The starting design is a 123-residue nanobody (VHH) that sits against a bacterial DUF3850 domain-containing protein, using all three of its complementarity-determining regions (CDRs).

Target sequence: MNHELKIWPQYFARVKDGTKTFEIRNNDRGFQMGDTVLLKEYVPTQVGEPGHYTGEYLARKVGYVYRAEGNSVVFSLMPLDWRVNE

Starting binder sequence: QVKLEESGGGSVQAGGSLRLSCAASGHSISDQIMGWFRQVPGKEREGVARILSYPRYIWYADSVRDRFTISQDNAKNTVYLQMNSLKLEDTAIYYCTLYIPIGYSMDDYTLVWGQGTQVTVSS

Predicted starting complex, target first:
């Protein structure tokens, strides 16, 4: 399944540089191992300036999925060519 | 708990300069969006400037562009607003802010607010 997710610039930069290897999200989309996520860099709204996408994005596979407290999910970010069972 | 403390406000003649400081405690600001808002009595609060130091994103309201400069010193956990060429219309209470995402959706946020510092510009 393909998911399109907003991500703030500071977190996007850390996914891009490899130091942030995971995401934590509300479990409202049914994230499963092997799904594709498109992380779209998004600058949040403030008074006088609506939020907007920068046009930058990263595509990843959902790896390990951990169901956390409070109906949240943590999942690892794998490269697009990652295979389940590898 | 995060706490934001503004300083550097005061009275100044039009055309003058002031430098506001906002010291943060209880949270590192190095990877966070920080900002300044202002409120003129009888009006709604308006955004003045915001900064993210890595990656570098800086925004200014059109009314202050080229006159105000936002900056950040991560070692001091402090954000600054250098205000030059001050006008009567810049008279307001200035608030330092930190942006906190609400939930994990990245669609919305809340702000941590300082208590504000008064800037008064006179002719």
């Amino acid at each position: 399944m393909n998911h399109e997710l907003k991500i703030w610039p500071q977190y996007f930069a850390r996914v891009k540089d490899g130091t942030k290897t995971f995401e934590i999200r509300n479990n409202d989309r049914g994230f499963q191992m092997g799904d594709t996520v498109l992380l779209k860099e998004y600058v949040p709204t403030q008074v006088g300036e609506p939020g907007h996408y920068t046009g930058e994005y990263l595509a990843r596979k959902v790896g390990y999925v951990y169901r956390a407290e409070g109906n949240s999910v943590v999942f690892s970010l794998m490269p697009l060519d990652w295979r389940v069972n590898e | 708990q995060v706490k934001l403390e503004e300083s550097g406000g005061g009275s100044v003649q039009a055309g003058g300069s002031l430098r506001l400081s906002c010291a943060a405690s209880g949270h590192s600001i190095s990877d966070q969006i920080m900002g300044w808002f202002r409120q003129v009595p009888g009006k709604e609060r308006e955004g003045v400037a915001r900064i993210l130091s890595y990656p570098r994103y800086i925004w200014y309201a059109d009314s202050v562009r080229d006159r105000f400069t936002i900056s950040q010193d991560n070692a001091k956990n402090t954000v600054y607003l250098q205000m030059n060429s001050l006008k009567l219309e810049d008279t307001a209470i200035y608030y330092c802010t930190l942006y906190i995402p609400i939930g994990y959706s990245m669609d919305d946020y809340t702000l941590v607010w300082g208590q504000g510092t008064q800037v008064t510009v006179s002719s």

Residues are numbered sequentially along each chain, not by an antibody convention. All structures and all changes in binding described here are computational predictions, and none has been confirmed by measurement.

In the binder's CDR3, Tyr99, Pro101, Met106 and Tyr109 gather around target Trp8, joined by Ile33 from CDR1. Binder Tyr104 rests on the target's strand residues Ile24, Arg25 and Ser72. CDR2 covers the target's helical Pro9, Gln10, Ala13 and Arg14, and reaches the target loop running from Val43 to Glu49. Salt bridges link binder Asp31 to target Arg14 and binder Asp107 to target Lys6. Each mutant is made from, and compared with, the best design so far, called the parent, and every substitution is in the binder.

The first mutant combines Ile33Met in CDR1 with Arg50Asn in CDR2. Ile33 lies against target Trp8 and Pro44, while Arg50 contacts target Gln46 and hydrogen-bonds to the Pro44 backbone. The binder with both substitutions is predicted to match the parent, which is retained. Met33 only grazes target Gln10, Asn50 finds no lasting partner, and binder Tyr57 loses its contacts. The original interactions at these positions therefore appear dispensable.

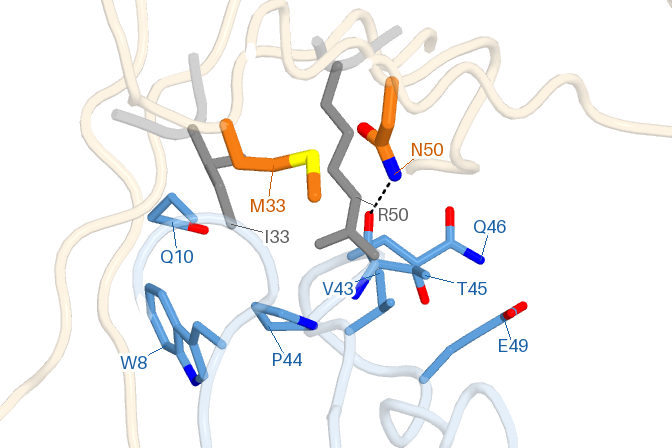
Arg50Asn and Ile33Met near target Trp8, Gln10, Pro44 and Gln46, with old side chains in gray, new ones in orange and target residues in blue. Throughout, dashed lines are the polar contacts of just the one model drawn; the text goes by what most predictions agree on, which may be fewer bonds.

Pro101Leu alters a CDR3 proline that rests on target Trp8. Set against the parent, this variant is computed to be an equivalent binder and is not kept. Leu101 maintains the contact and also reaches target Tyr11. The added nonpolar surface may be offset by the loss of proline's restraint on the loop.

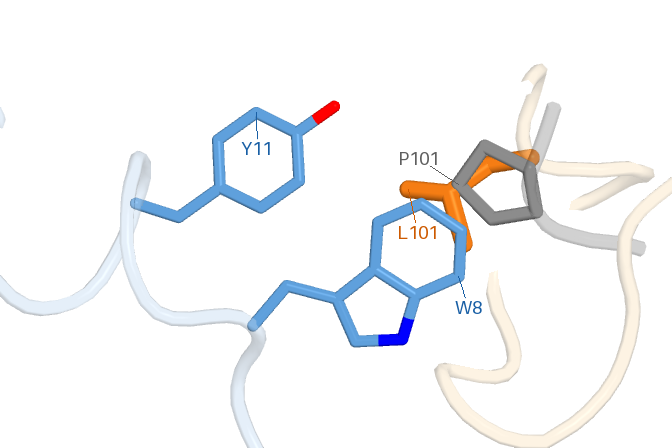
Pro101Leu beside target Trp8 and Tyr11.

Ile33Thr and Asp107Ser put small hydroxyl side chains in place of the isoleucine on target Trp8 and Pro44 and the CDR3 aspartate paired with target Lys6. Predicted binding comes out about equal to the parent's, and neither is adopted. Both new residues touch the target only lightly, and binder Arg50 shifts its hydrogen bond from the backbone of target Pro44 to that of Val47. The salt bridge seems to contribute little, as is common for ion pairs exposed to water.

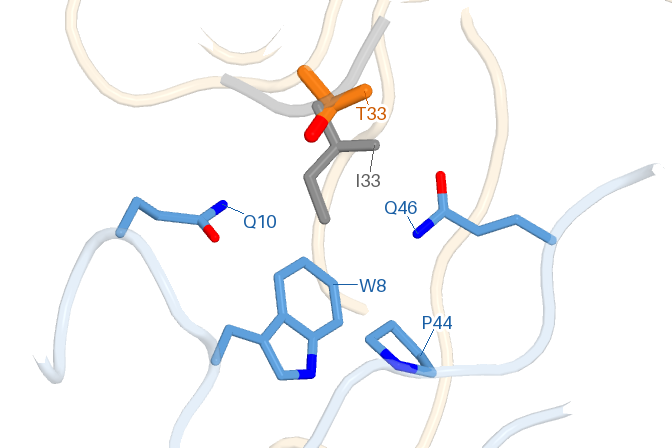
Ile33Thr with target Trp8, Gln10, Pro44 and Gln46.

Ile33His and Arg50Tyr introduce aromatic rings where the isoleucine meets target Trp8 and Pro44 and the arginine meets target Pro44 and Gln46. The binder with this pair is predicted to underperform the parent. It cannot be placed reliably on the target, so its contacts are unknown. Since other replacements at both positions are tolerated, the rigid rings may fit poorly beside the target loop.

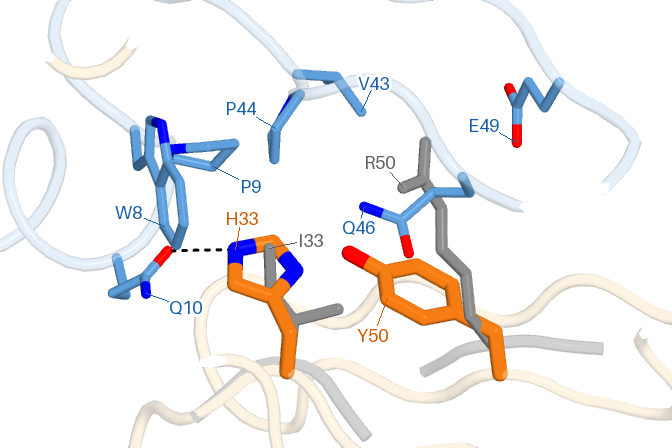
Ile33His and Arg50Tyr with target Trp8, Pro9, Pro44 and Gln46.

Asp31Gly removes the CDR1 carboxylate paired with target Arg14, and Tyr104Ile replaces the CDR3 ring lying on target Ile24, Arg25 and Ser72. Relative to the parent, this variant is a weaker predicted binder. Its position on the target is uncertain. A branched side chain may be a poor substitute for a flat ring, but that effect cannot be separated from the change in CDR1.

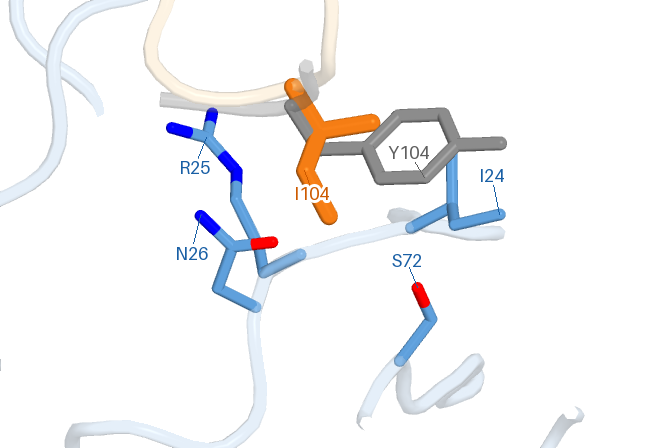
Tyr104Ile with target Ile24, Arg25, Asn26 and Ser72.

Met106Trp enlarges a CDR3 residue that sits among target Lys6, Ile7, Trp8 and Tyr11 and hydrogen-bonds through its backbone to Trp8. With tryptophan, modelled binding comes out about level with the parent, so methionine stays. The backbone bond survives, and the indole exchanges target Ile7 for Arg25, while binder Tyr104 loses touch with target Ser72. The site seems to accept extra bulk without rewarding it.

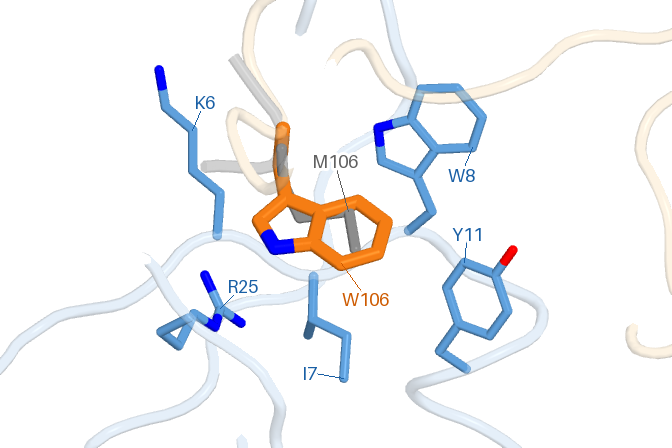
Met106Trp among target Lys6, Ile7, Trp8, Tyr11 and Arg25.

Trp59Asn shrinks a CDR2 residue that lies on target Gln46 and Glu49 and hydrogen-bonds to the latter. The binder with Trp59Asn is predicted to outbind the parent and takes its place. Asn59 keeps only the Gln46 contact. Binder Arg50 now bonds to the backbone of target Thr45 instead of Pro44, binder Tyr99 moves from target Trp8 to Thr45, and the binder's framework Phe37 leaves target Val47. The smaller residue may let the target loop settle differently, although the contacts offer no clear explanation for the gain.

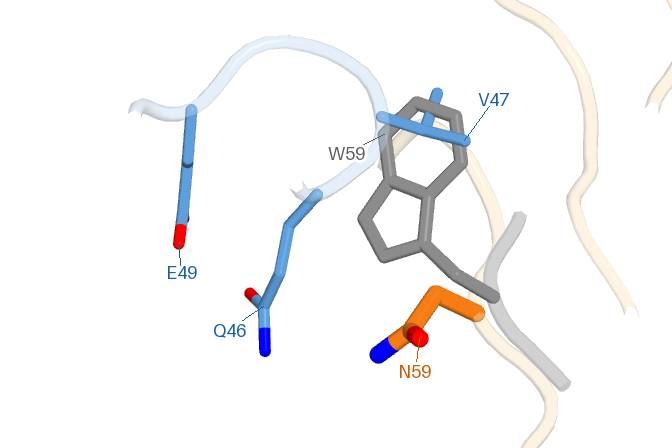
Trp59Asn beside target Gln46, Val47 and Glu49.

Asp31Asn and Tyr99Lys change a CDR1 residue that now just brushes target Gln10 and a CDR3 residue resting on target Thr45. Compared with the new parent, this variant is computed to be a weaker binder. No dependable model of the complex emerges. Both substitutions make the binder more positive, which may be unfavorable near target Lys6 and Arg14.

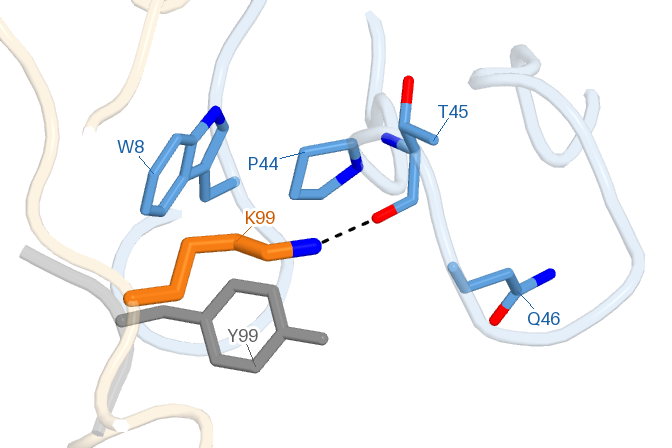
Tyr99Lys with target Trp8, Pro44, Thr45 and Gln46.

Tyr54Gly strips away the CDR2 ring covering target Ala13 and Arg14, while Pro101Ile replaces the proline on target Trp8. With these substitutions, predicted binding comes out far weaker than for the parent, and the binding geometry is unresolved. The earlier tolerance of leucine at binder position 101 casts suspicion on the lost tyrosine, but isoleucine branches closer to the backbone and could also distort CDR3.

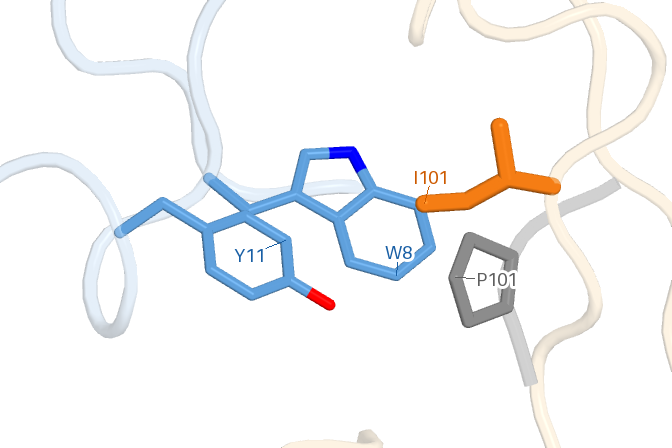
Pro101Ile beside target Trp8 and Tyr11.

The next mutant joins Asn59Trp in CDR2 to Tyr104Ser, Met106Asp and Asp108Val in CDR3. In the parent, Asn59 touches target Gln46, Tyr104 covers the patch around target Ile24, Met106 nestles beside target Trp8 and Tyr11, and Asp108 skims that same tryptophan. The binder with all four is predicted to underperform the parent. Its contacts cannot be assigned with confidence. Replacing large packing residues with serine and a charged aspartate is a plausible cause, though no substitution is isolated.

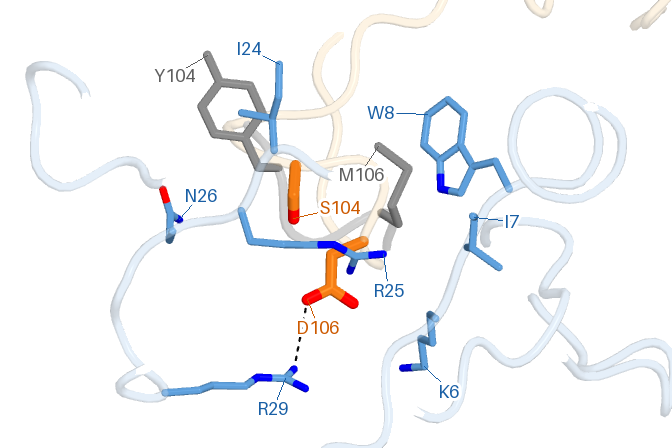
Met106Asp and Tyr104Ser with target Lys6, Ile7, Trp8, Ile24 and Arg25.

Arg50Asn and Tyr57Phe in CDR2 are combined with Tyr99Gln and Tyr104Phe in CDR3. Beforehand, Arg50 and Tyr99 both engage target Thr45, Tyr57 touches target Val43 and hydrogen-bonds to Gln46, and Tyr104 lies on target Ile24, Arg25 and Ser72. Set against the parent, this variant is a stronger predicted binder, and all four substitutions are carried forward.

Asn50 and Gln99 each hydrogen-bond to target Gln46, and Asn50 also bonds to the backbone of target Val47. Phe57 lies against target Pro9, Val43 and Gln46, while Phe104 adds target Asn26 to the tyrosine's contacts. Binder Ile33 moves from target Trp8 and Pro44 onto Gln46. Amides can both donate and accept hydrogen bonds, which probably suits this glutamine, but the gain belongs to the set as a whole.

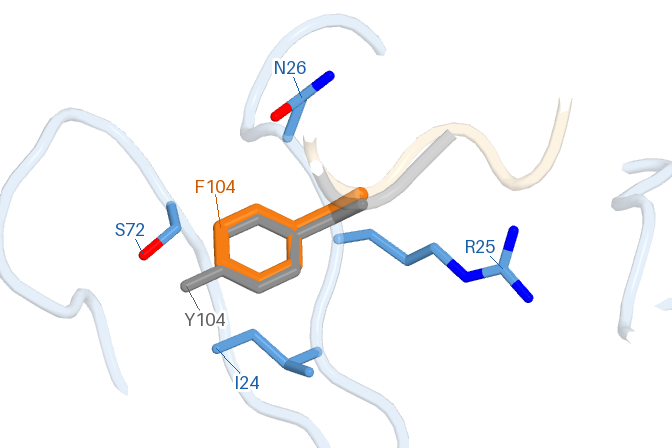
Tyr104Phe with target Ile24, Arg25, Asn26 and Ser72.

Ser105Gly and Tyr109His both fall in CDR3. Ser105 makes glancing contact with target Lys6, Arg25 and Asn26, whereas Tyr109 spans target Trp8 and Pro44 and hydrogen-bonds to the Thr45 backbone. With this pair, computed binding comes out far weaker than for the parent. Gly105 remains peripheral, His109 retains only target Trp8, and binder Gln99 loses its bond to target Gln46. Histidine is probably too short to bridge to the target loop, and glycine may also loosen CDR3.

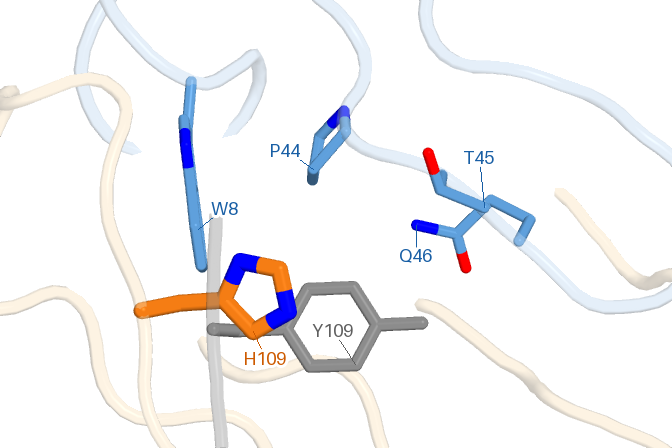
Tyr109His with target Trp8, Pro44, Thr45 and Gln46.

Asn59Trp is next paired with Ser105Asp. In this parent, Asn59 touches target Val47 and hydrogen-bonds to Glu49, while Ser105 sits loosely near target Asn26. The binder with both substitutions is expected to outbind the parent and replaces it. Trp59 spreads over target Val43, Gln46 and Glu49, keeping the hydrogen bond, and Asp105 bonds to target Asn26 despite the nearby negative charge of target Asp28. Because removing Trp59 was favorable earlier, either the remodelled surroundings now suit the indole or Asp105 supplies the gain.

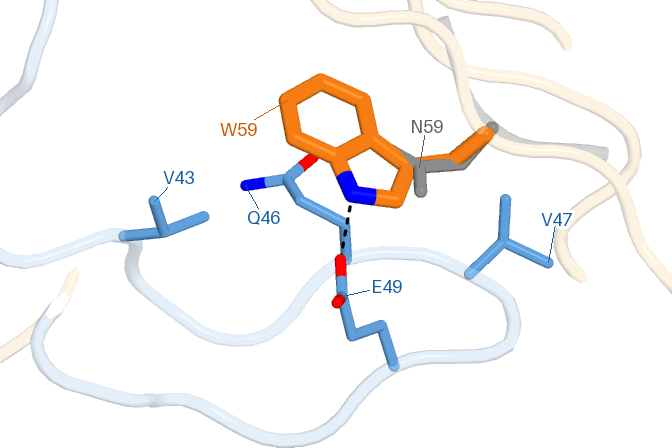
Asn59Trp beside target Val43, Gln46, Val47 and Glu49.

Met106Gln puts a polar side chain of similar length where methionine contacts target Lys6, Ile7, Trp8 and Tyr11. Against the parent, this variant is predicted to be a far weaker binder. Gln106 adds a hydrogen bond to the backbone of target Trp8 but loses Lys6, and contacts shift elsewhere, with binder Asn50 bonding to target Gln46 and releasing the Val47 backbone. In this background, the new bond may not repay the cost of taking an amide out of water.

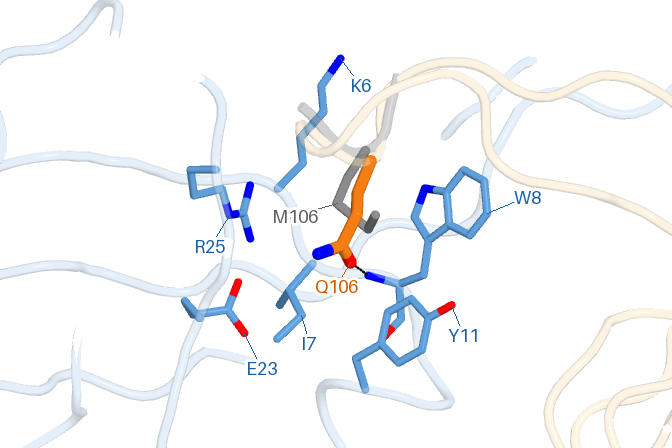
Met106Gln among target Lys6, Ile7, Trp8 and Tyr11.

Phe104Gly deletes the ring that lies on target Ile24, Arg25 and Ser72. With glycine, modelled binding comes out much weaker than for the parent. Gly104 merely skims target Arg25, Asn26 and Asn27, and binder Asp105 loses its hydrogen bond to target Asn26. This single substitution suggests that the ring both covers the strand surface and helps hold its neighbor in position.

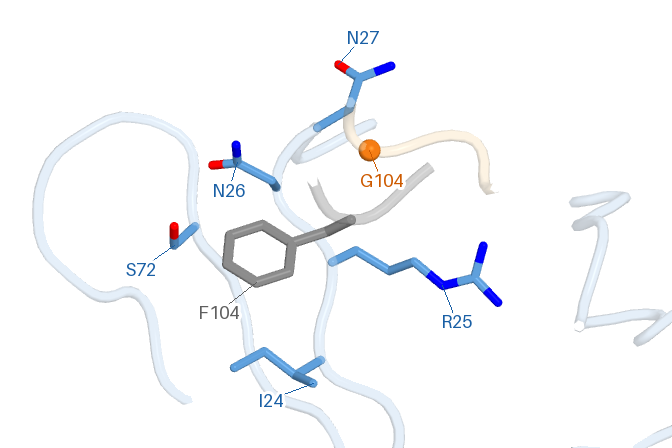
Phe104Gly with target Ile24, Arg25, Asn26, Asn27 and Ser72.

Asp105Glu lengthens by one methylene the side chain that bonds to target Asn26, close to Asp28. The binder with Asp105Glu is predicted to underperform the parent by a wide margin, and no trustworthy arrangement of the complex is found. With charge unchanged, reach is the likely issue: glutamate may overshoot target Asn26 or come nearer the like charge of Asp28.

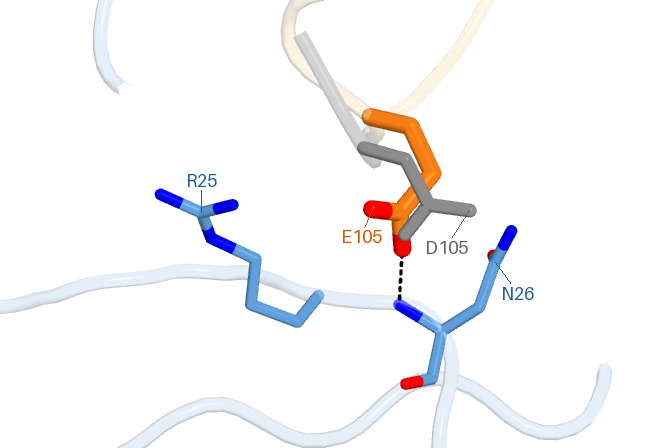
Asp105Glu beside target Arg25 and Asn26.

Ile33Gln, Leu52Val, Pro101Ile and Tyr109Ile involve all three CDRs. Ile33 rests on target Gln46, Leu52 on target Pro9 and Gln10, and Pro101 on target Trp8, while Tyr109 links target Trp8 to Pro44 and Thr45. Set against the parent, this variant is computed to be a far weaker binder. Its placement is too uncertain to read contacts from. Disturbed packing around target Trp8 would fit the other mutants carrying Pro101Ile or lacking Tyr109, but those also contain additional substitutions.

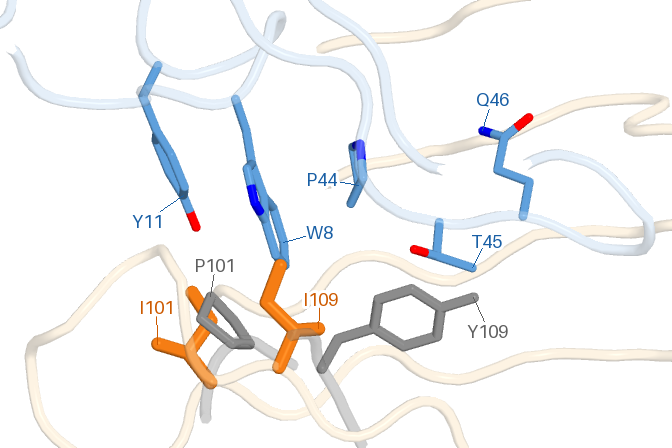
Tyr109Ile and Pro101Ile with target Trp8, Tyr11, Pro44, Thr45 and Gln46.

Pro55Thr replaces the CDR2 proline seated on Pro9 and Ala13 of the target helix. With threonine, predicted binding comes out far weaker than for the parent. Thr55 has no persistent contact, binder Trp59 leaves target Val43 and Gln46, and binder Asn50 loses its bond to target Val47. New contacts from CDR1 evidently do not compensate. The proline probably shapes CDR2 as well as fitting against the helix.

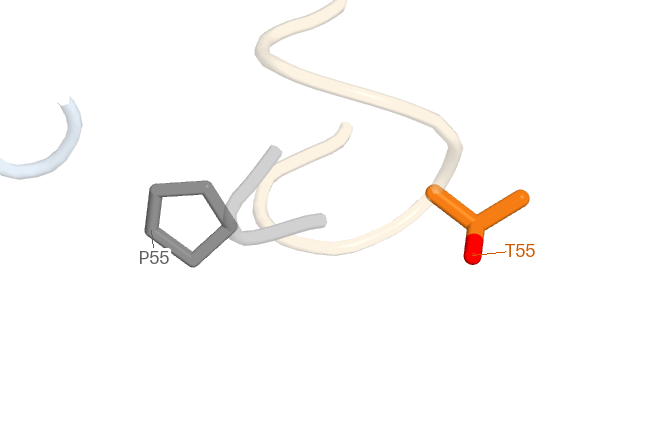
Pro55Thr with the parent overlaid on the mutant's pose and no target residue near enough to be drawn.

Ile100Arg and Met106Gln are combined in CDR3. Ile100 has no sustained contact with the target, while Met106 sits among target Lys6, Ile7, Trp8 and Tyr11. The binder with this pair is predicted to outbind the parent, and both substitutions are kept. Gln106 again lies against target Ile7, Trp8 and Tyr11 and bonds to the Trp8 backbone. The backbone of binder Asp31 gains a hydrogen bond to target Gln10, and binder Phe104 reaches target Asn26.

Met106Gln alone is strongly unfavorable in the same parent, so Ile100Arg accounts for the reversal. Arg100 makes no stable contact that would explain this, and it may act through the conformation of CDR3. Its effect alongside Met106 is untested.

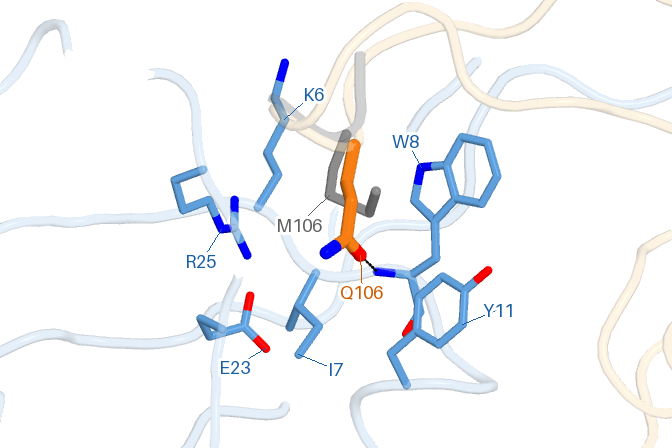
Met106Gln in the mutant also carrying Ile100Arg, with target Lys6, Ile7, Trp8 and Tyr11.

This mutant is the best design overall, with a confidently modelled interface and far stronger predicted binding than the starting design. It carries Arg50Asn, Tyr57Phe, Tyr99Gln, Ile100Arg, Tyr104Phe, Ser105Asp and Met106Gln, with position 59 back at its original tryptophan.

Final binder sequence: QVKLEESGGGSVQAGGSLRLSCAASGHSISDQIMGWFRQVPGKEREGVANILSYPRFIWYADSVRDRFTISQDNAKNTVYLQMNSLKLEDTAIYYCTLQRPIGFDQDDYTLVWGQGTQVTVSS

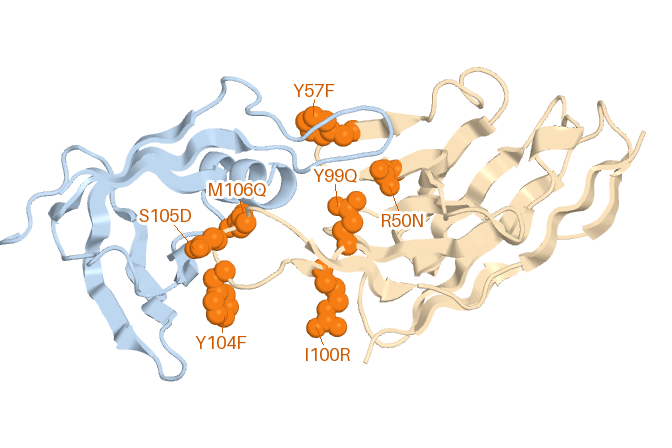
The final complex, with the target in pale blue, the binder in pale orange and the side chains that differ from the start as orange spheres.

The predictions favor a binder whose CDR3 encloses target Trp8 and extends across the neighboring strands. On the binder, this means an aromatic ring at 104 for target Ile24, Arg25 and Ser72, a short aspartate at 105 for target Asn26, and probably a tyrosine at 109 to span target Trp8 and the loop at Pro44 and Thr45. Binder position 101 accepts proline or leucine. Position 106 suits a long or large uncharged side chain, with its backbone bonded to target Trp8: methionine and tryptophan perform alike, and glutamine is favored only alongside binder Arg100.

In CDR2, the models favor Pro55 against the target helix. Around target Gln46 they favor binder Asn50 and Gln99, introduced as a set with Phe57 and Phe104, while the choice between tryptophan and asparagine at 59 may depend on the surrounding residues. The salt bridge to target Lys6 appears optional. The clearest changes to avoid are removing the ring at 104, lengthening Asp105, replacing Pro55 with threonine and introducing Gln106 alone. Evidence from combined substitutions also argues, less firmly, against glycine at 54, lysine at 99, isoleucine at 101, aspartate at 106, smaller residues at 109, and rings at both 33 and 50.